Mutational analysis of a nanobody designed against a winged helix-turn-helix regulator

The target is a winged helix-turn-helix transcriptional regulator from Alphaproteobacteria. The site is an almost entirely helical surface that mixes aromatic and aliphatic side chains with polar and charged ones. All structures and binding outcomes described here come from computation, and none has been measured.

Target sequence: MRKSFDRYVADFGVTRSLWSLIAVVARRPGTTQRAIAEALEMSEASAGRLVDRLVAEGLLERREREDDRRARAVYLTPKADPLLEQMANMARQREEWMFRGMTEEELEQLRALLEKLHTNLNPGSMNSSAEAS

Starting nanobody: QVQLQESGGGLVQPGGSLRLSCAASGTAFFYLGSGWYRQAPGKERELVASIILKDDIKYAESVEGRFTISRDNVKNTLYLQMNSLKPEDTAMYYCRDPVSDSWGQGTQVTVSS

Structure prediction before any mutation:
């Protein structure tokens, strides 16, 4: 009973993890496995195994960084383009449904409120980017 | 928004075969992984078969050796070949897109003499 339920949940989790990893790389081409692991809240070893699987599928590739040869950068390949189009379509449809019935003014107000929340949660990031030290 | 459409069900005698298809449109994603589930009357929905990428295929013990899951990524279609069907395989069969957490409407499989 519990063993079957746990397997059901595990299959579900792996597919979502693969999806989330691709989304991270799409937003930050050239990111590292450490950064991916941090974004997905998993160990570097676990993130590495997922990247290995996606590299084996031809969806990702690793390249050496010119500014740091020890860090390997993770990129999407052209084989991922159809998948990225599907992901973009899903995101667009979800946004259209989520914001249905909102005016342009309401959307601008929402954007401004979310920026205030982001600033409150990260008070040092905006000032440090401007002046440093 | 995600549309999943199962087909291929029907009435078949014990020992018979059926091939189920699930066509995805819109934003459904079978490319990373998906699966077939079934729900018999009065029972919980259970996983029958799953496929994740090209190399991670699993079956419920009750169907292993008789059922084969496969996928056509170009057509965005998931398949379940069901051989040596038994009365206990009678159920509504569903495909799922775990990314969008979507289900199809199901296709009925009835195995009866």
């Amino acid at each position: 009973m519990r063993k079957s339920f746990d397997r059901y949940v595990a299959d579900f989790g792996v597919t979502r993890s693969l999806w989330s990893l691709i989304a991270v790389v799409a937003r930050r081409p050239g990111t590292t496995q450490r950064a991916i692991a941090e974004a997905l809240e998993m160990s570097e070893a676990s993130a590495g195994r997922l990247v290995d699987r996606l590299v084996a599928e031809g969806l990702l590739e690793r390249r050496e960084r010119e500014d740091d040869r020890r860090a390997r950068a993770v990129y999407l390949t052209p084989k991922a383009d159809p998948l990225l189009e599907q992901m973009a379509n899903m995101a667009r449809q979800r946004e259209e449904w989520m914001f249905r019935g909102m005016t342009e003014e309401e959307l601008e107000q929402l954007r401004a409120l979310l920026e205030k929340l982001h600033t409150n949660l990260n008070p040092g990031s905006m000032n440090s980017s401007a002046e440093a030290s | 928004q995600v549309q999943l459409q199962e087909s291929g069900g029907g009435l078949v005698q014990p020992g018979g075969s059926l091939r189920l298809s699930c066509a995805a449109s819109g934003t459904a994603f079978f490319y990373l992984g998906s699966g077939w589930y079934r729900q018999a009357p009065g029972k919980e929905r259970e996983l029958v078969a799953s496929i994740i990428l090209k190399d991670d295929i699993k079956y419920a013990e009750s169907v292993e050796g008789r059922f084969t899951i496969s996928r056509d990524n170009v057509k965005n279609t998931l398949y379940l070949q069901m051989n040596s069907l038994k009365p206990e395989d009678t159920a509504m069969y569903y495909c799922r897109d775990p990314v969008s957490d979507s289900w199809g409407q199901g296709t009925q499989v009835t195995v009866s003499s």

Residues are numbered sequentially along each chain, without an antibody numbering scheme. In the starting model, the nanobody's CDR1 lies against target W19, I22, L83, Q86 and N89. CDR2 meets target V14, L18, R53 and E57, while CDR3 reaches target Y8, F12, T15, R16, W19 and M90. Every mutation is in the nanobody. Each mutant is built on and compared with the current lead, initially the starting design.

Mutant 1. With G33I in CDR1 and S100V in CDR3, the modelled interaction gets much weaker. The original glycine only grazes target T15, and the serine only grazes target M90. The mutant has no reliable pose. Both new side chains are β-branched and might crowd the interface or strain their loops, but their effects cannot be separated.

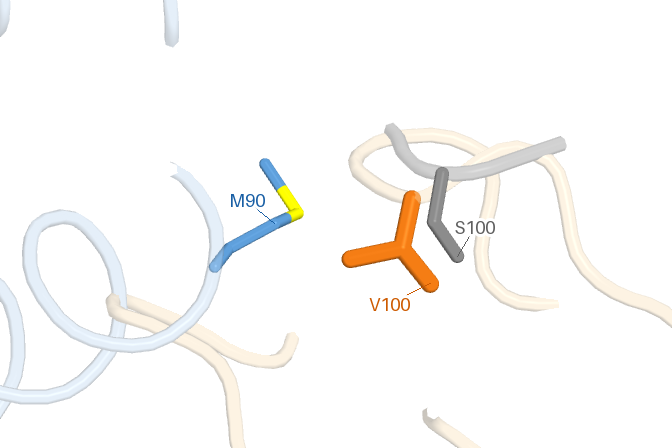
S100V is overlaid on the earlier pose near target M90, with the old side chain gray, the new one orange and target residues blue. In every panel, a dashed line is a polar contact in that particular model; only those that persist from model to model count as bonds in the text.

Mutant 2. P98R, in CDR3, is computed to be unfavorable. The proline rests on target F12 and T15, and its backbone hydrogen-bonds to target R16. With arginine, the complex cannot be modelled with confidence. Proline probably helps shape the loop, and a long, charged side chain is a poor substitute for its compact nonpolar ring.

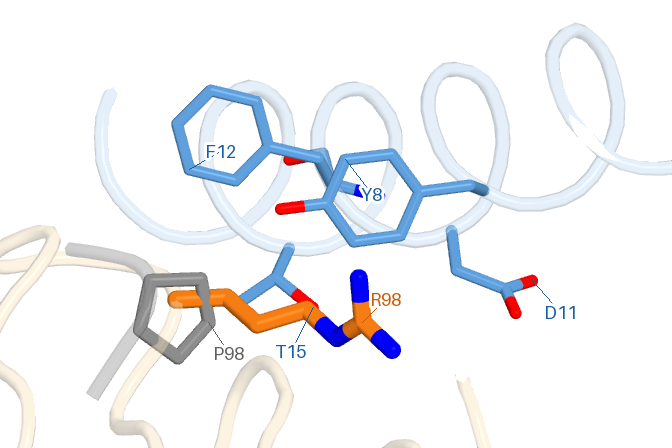
P98R is overlaid on the earlier pose with target Y8, D11, F12 and T15.

Mutant 3. G33R scores far below the current lead. The glycine's marginal contact with target T15 gives way to a model with no dependable binding mode. Since this mutation stands alone, the position evidently matters despite its minimal contact, perhaps because space is tight or the backbone needs glycine's flexibility.

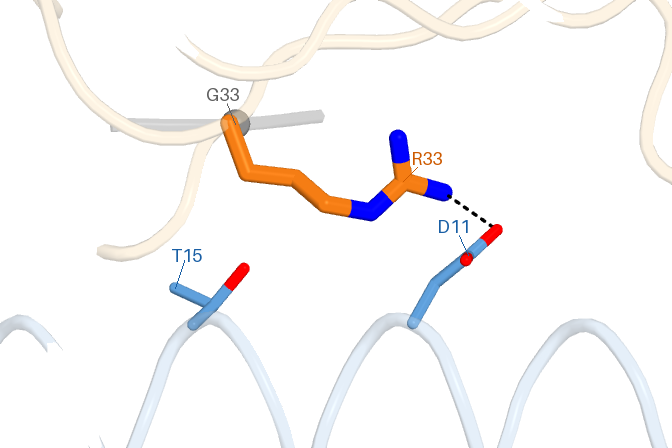
G33R is shown with target D11 and T15.

Mutant 4. The modelled interface improves with S50Y in CDR2 and R96I in CDR3. The serine hardly reaches target D11, whereas the tyrosine packs against target D11 and F12 and hydrogen-bonds to T15. The arginine hydrogen-bonds to target Y8 but sits near the like charge of target R16; isoleucine gives up that bond and lies against F12. The backbone of nanobody L32 also gains a hydrogen bond to target T15. Better burial of F12 and relief of repulsion are plausible explanations, though neither mutation is tested alone. This mutant becomes the current lead.

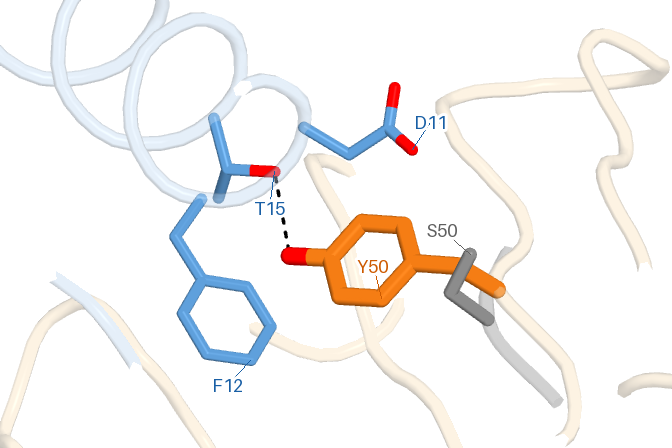
S50Y is shown with target D11, F12 and T15.

Mutant 5. The CDR3 mutant D101R is expected to be a weaker binder. In the current lead, the aspartate makes only slight contact with target R16. The arginine packs against target F5 and forms a salt bridge with D6, but brings positive charge close to R16. The nanobody shifts, gaining framework contacts with target Y8 and F12 while losing the hydrogen bond from its Y50 to target T15 and a salt bridge from its K58 to target D11. The new contacts apparently fail to offset the repulsion and lost bonds.

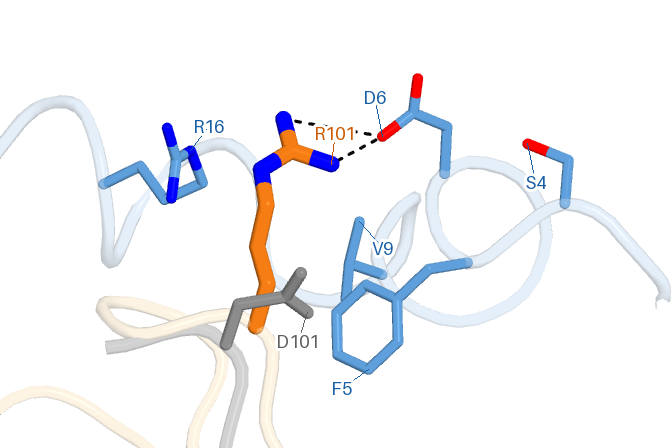
D101R is shown with target S4, F5, D6, V9 and R16.

Mutant 6. L32S, in CDR1, makes the modelled interaction far weaker. The leucine sits against target W19, I22 and L83, with its backbone hydrogen-bonded to T15. No convincing pose emerges with serine. A small polar side chain cannot cover this hydrophobic patch, which suggests that the leucine anchors the loop.

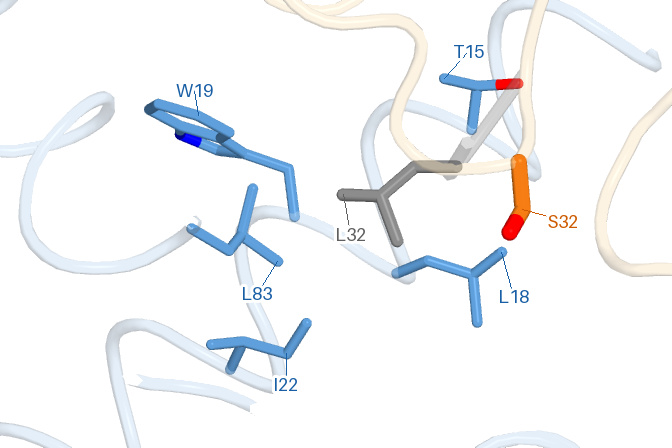
L32S is overlaid on the earlier pose with target T15, L18, W19, I22 and L83.

Mutant 7. F29T, also in CDR1, is computed to be favorable. In the current lead, the phenylalanine spreads across target W19, L83, Q86, M87 and M90. Threonine still touches W19 and Q86 and adds side-chain and backbone hydrogen bonds to Q86. As the pose shifts, nanobody A28 settles against target P82 and L83, and framework L47 against target D11. Nanobody L32 loses its bond to target T15, and nanobody Y50 its packing on target D11. The smaller, polar residue seems to let the loop seat better while satisfying the glutamine's amide. The mutation is carried forward in the current lead.

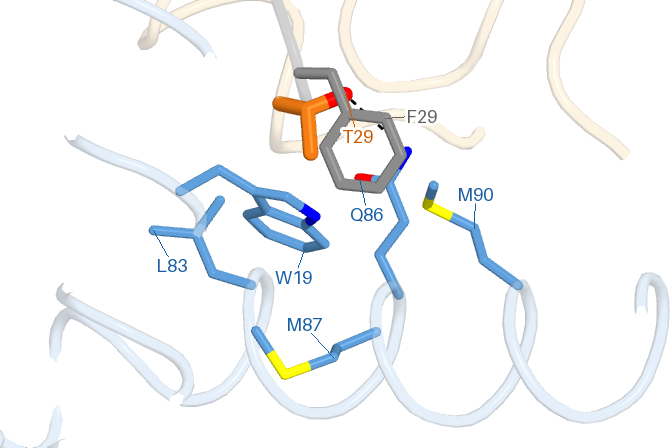
F29T is shown with target W19, L83, Q86, M87 and M90.

Mutant 8. Combining D56Q in CDR2 with V99W in CDR3 is computed to be highly unfavorable. Glutamine reduces the aspartate's salt bridge with target R53 to a hydrogen bond. The valine touches target W19, while tryptophan extends over L83, Q86, M87 and M90 as well. The pose moves, separating nanobody T29 from target W19 and breaking the hydrogen bond between nanobody Y31 and target E57. The lost charge pair, crowding of CDR1 by the indole, or both could be responsible.

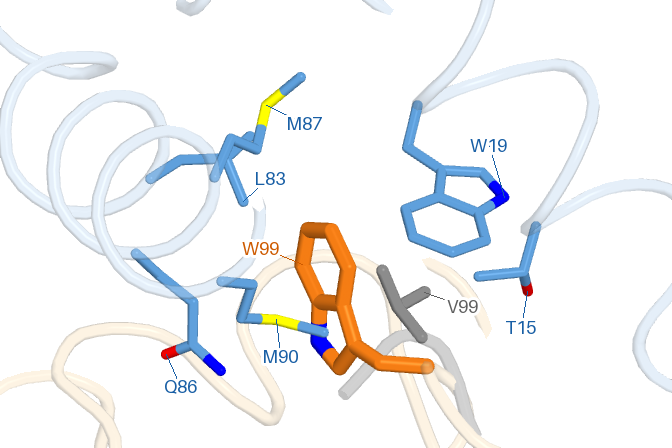
V99W is shown with target T15, W19, L83, Q86, M87 and M90.

Mutant 9. With L32V and I96V, the modelled interface deteriorates sharply. Valine at 32 touches target L18 in place of W19, I22 and L83, while valine at 96 keeps target F12 and adds Y8. Nanobody A28, T29 and Y31 lose packing against target P82, Q86 and E57, respectively. These losses cluster in CDR1, hinting that valine is too short at 32, although neither mutation is isolated.

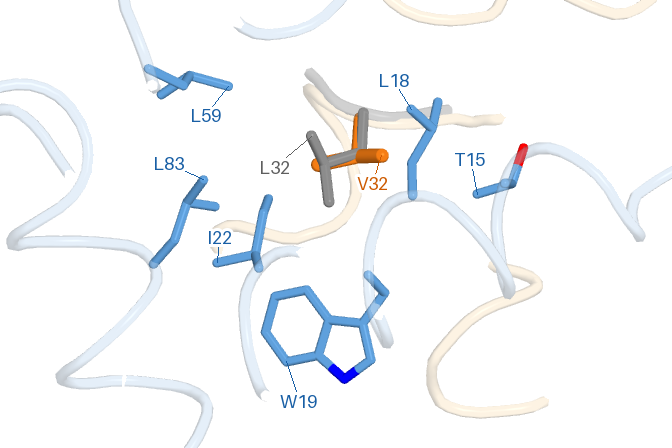
L32V is shown with target T15, L18, W19, I22, L59 and L83.

Mutant 10. The CDR3 pair I96L and S100R scores well below the current lead. Leucine packs against target F12, as isoleucine does. Arginine lies against target M90, where serine only brushes Q86 and M90. The pose shifts and nanobody D101 gains a salt bridge with target R16, but nanobody T27 loses its hydrogen bond to target Q86 and nanobody A28 leaves target P82 and L83. The gains in CDR3 appear to come at the expense of CDR1.

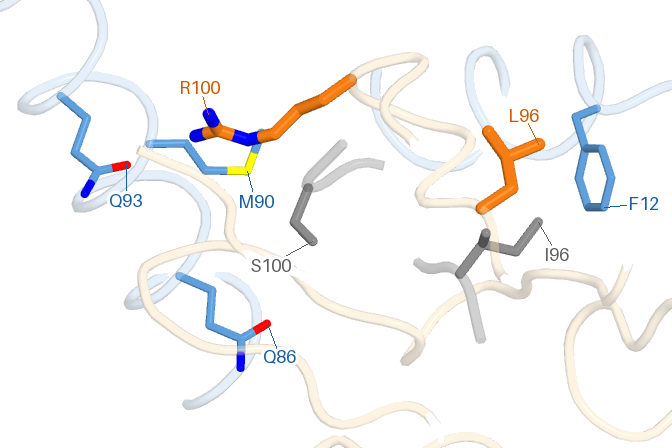
I96L and S100R are shown with target F12, Q86, M90 and Q93.

Mutant 11. L32D together with Y50P is expected to give a much weaker binder, and no trustworthy pose is found. Aspartate would place a charge against the hydrophobic target residues W19, I22 and L83. Proline removes the tyrosine's packing on target F12 and its hydrogen bond to T15, and may distort the backbone. Either change might suffice.

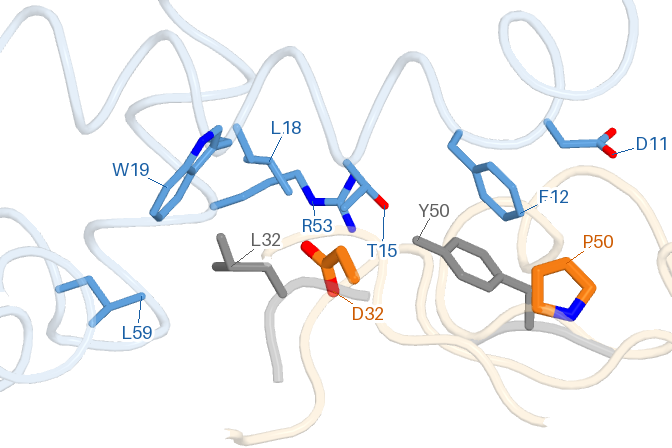
L32D and Y50P are overlaid on the earlier pose with target D11, F12, T15, L18, W19, R53 and L59.

Mutant 12. L32S, now tested alongside T29, is again computed to be strongly unfavorable. Without the leucine against target W19, I22 and L83, the placement of the nanobody is uncertain. The hydrogen bonds gained at target Q86 apparently cannot replace this hydrophobic contact.

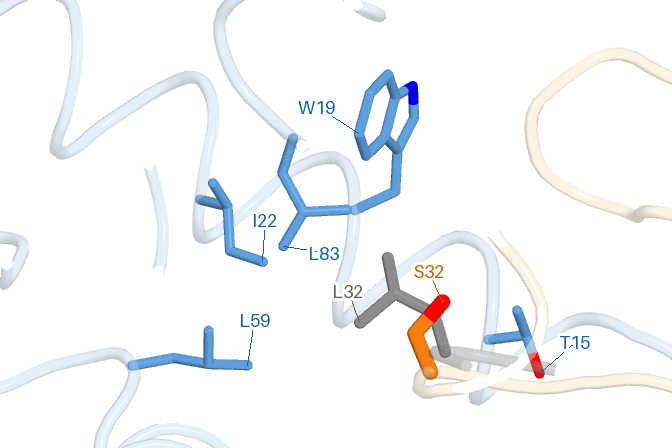
L32S is overlaid on the earlier pose with target T15, W19, I22, L59 and L83.

Mutant 13. The modelled interaction gets much weaker with the adjacent mutations L32F and G33A. Phenylalanine keeps the leucine's partners, target W19, I22 and L83, and adds L18. Alanine, like glycine, scarcely meets target T15. However, nanobody A28 loses its packing on target P82 and L83 and its backbone hydrogen bond to Q86. Extra bulk at either position may unseat that end of CDR1.

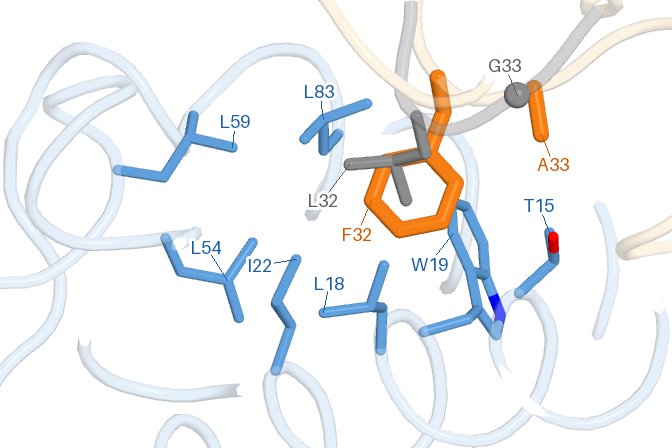
L32F and G33A are shown with target T15, L18, W19, I22, L54, L59 and L83.

Mutant 14. With P98M and V99F in CDR3, the design scores far below the current lead. Methionine only skims target F12 and T15, losing the proline's packing on F12 and backbone bond to R16. Phenylalanine extends the valine's contact with target W19 to T15 and L18, while nanobody T29 and L32 both lose W19. As in mutant 8, an aromatic residue at 99 may compete with CDR1 for space, though loss of the proline could matter as much.

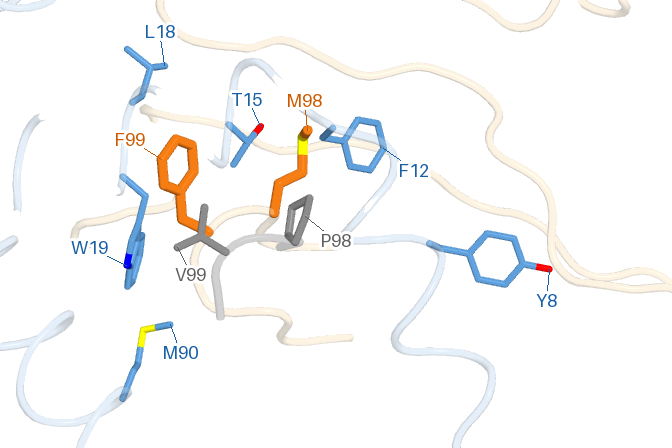
P98M and V99F are shown with target Y8, F12, T15, L18, W19 and M90.

Mutant 15. L32G in CDR1 and L53G in CDR2 cause a large deterioration in the modelled interface. The first leucine covers target W19, I22 and L83, and the second lies against target L18, R53 and E57. Glycines leave no well-defined pose, probably because they strip away packing and loosen both loops. The separate role of nanobody L53 remains untested.

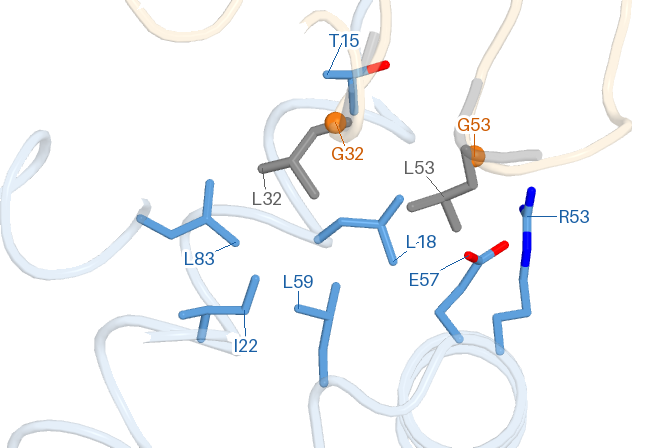
L32G and L53G are overlaid on the earlier pose with target T15, L18, I22, R53, E57, L59 and L83.

Mutant 16. A much weaker binder is expected from L32P with G33E, for which no credible pose is obtained. Proline is unlikely to reproduce the leucine's reach to target W19, I22 and L83, and it constrains the backbone. Glutamate adds bulk and charge where glycine just approaches target T15. Both positions have already proved sensitive to single mutations.

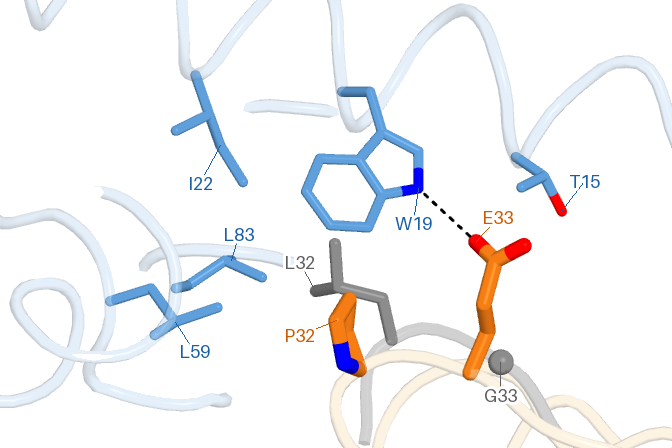
L32P and G33E are shown with target T15, W19, I22, L59 and L83.

Mutant 17. Y50W and K54L, both in CDR2, are computed to be very unfavorable. The tyrosine packs against target F12 and hydrogen-bonds to T15, while the lysine's backbone bonds to target E57. The mutant cannot be placed with confidence. Tryptophan is larger and lacks the hydroxyl, and leucine removes a positive charge near the glutamate, but the cause is unresolved.

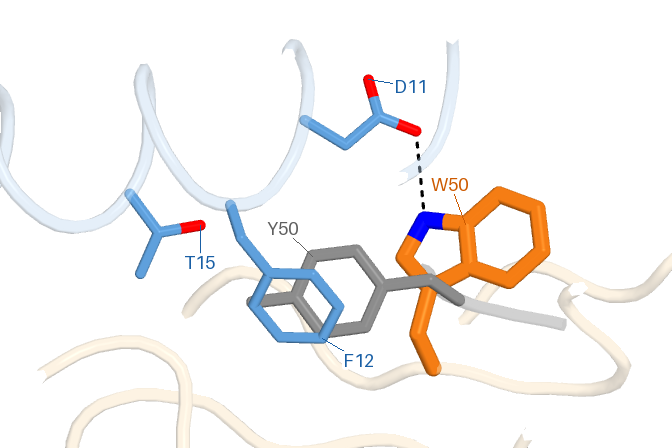
Y50W is shown with target D11, F12 and T15.

The best design overall is mutant 7, which carries F29T, S50Y and R96I. It scores far above the starting nanobody, and its interface is predicted with confidence.

Final nanobody: QVQLQESGGGLVQPGGSLRLSCAASGTATFYLGSGWYRQAPGKERELVAYIILKDDIKYAESVEGRFTISRDNVKNTLYLQMNSLKPEDTAMYYCIDPVSDSWGQGTQVTVSS

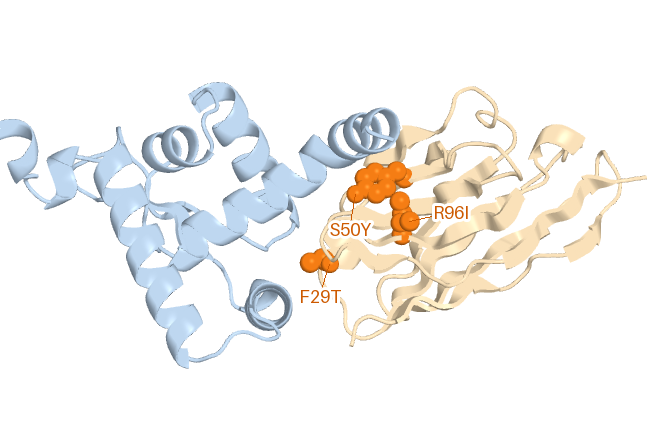
The final complex is shown with the target pale blue, the nanobody pale orange and the side chains that differ from the start as orange spheres.

For this target, the predictions favor a closely fitted CDR1. Leucine at nanobody position 32 covers target W19, I22 and L83, and every mutant replacing it scores far lower, as does every mutant replacing the neighboring G33. At position 29, a small hydrogen-bonding threonine is preferred to phenylalanine, joining nanobody T27 and A28 in engaging target Q86.

Around target F12, the predictions favor tyrosine at nanobody position 50, which also bonds to target T15, combined with isoleucine at 96 and proline at 98. The best design also keeps a compact V99 against target W19, L53 against target L18, and D56 paired with target R53, although these nanobody residues are only ever changed alongside others.

The models argue against side chains at 33, small or polar residues at 32, positive charge near target R16 and, less certainly, aromatic bulk at 99. Added local contacts are not enough when they come with the loss of CDR1's hold on the target surface around W19, L83 and Q86.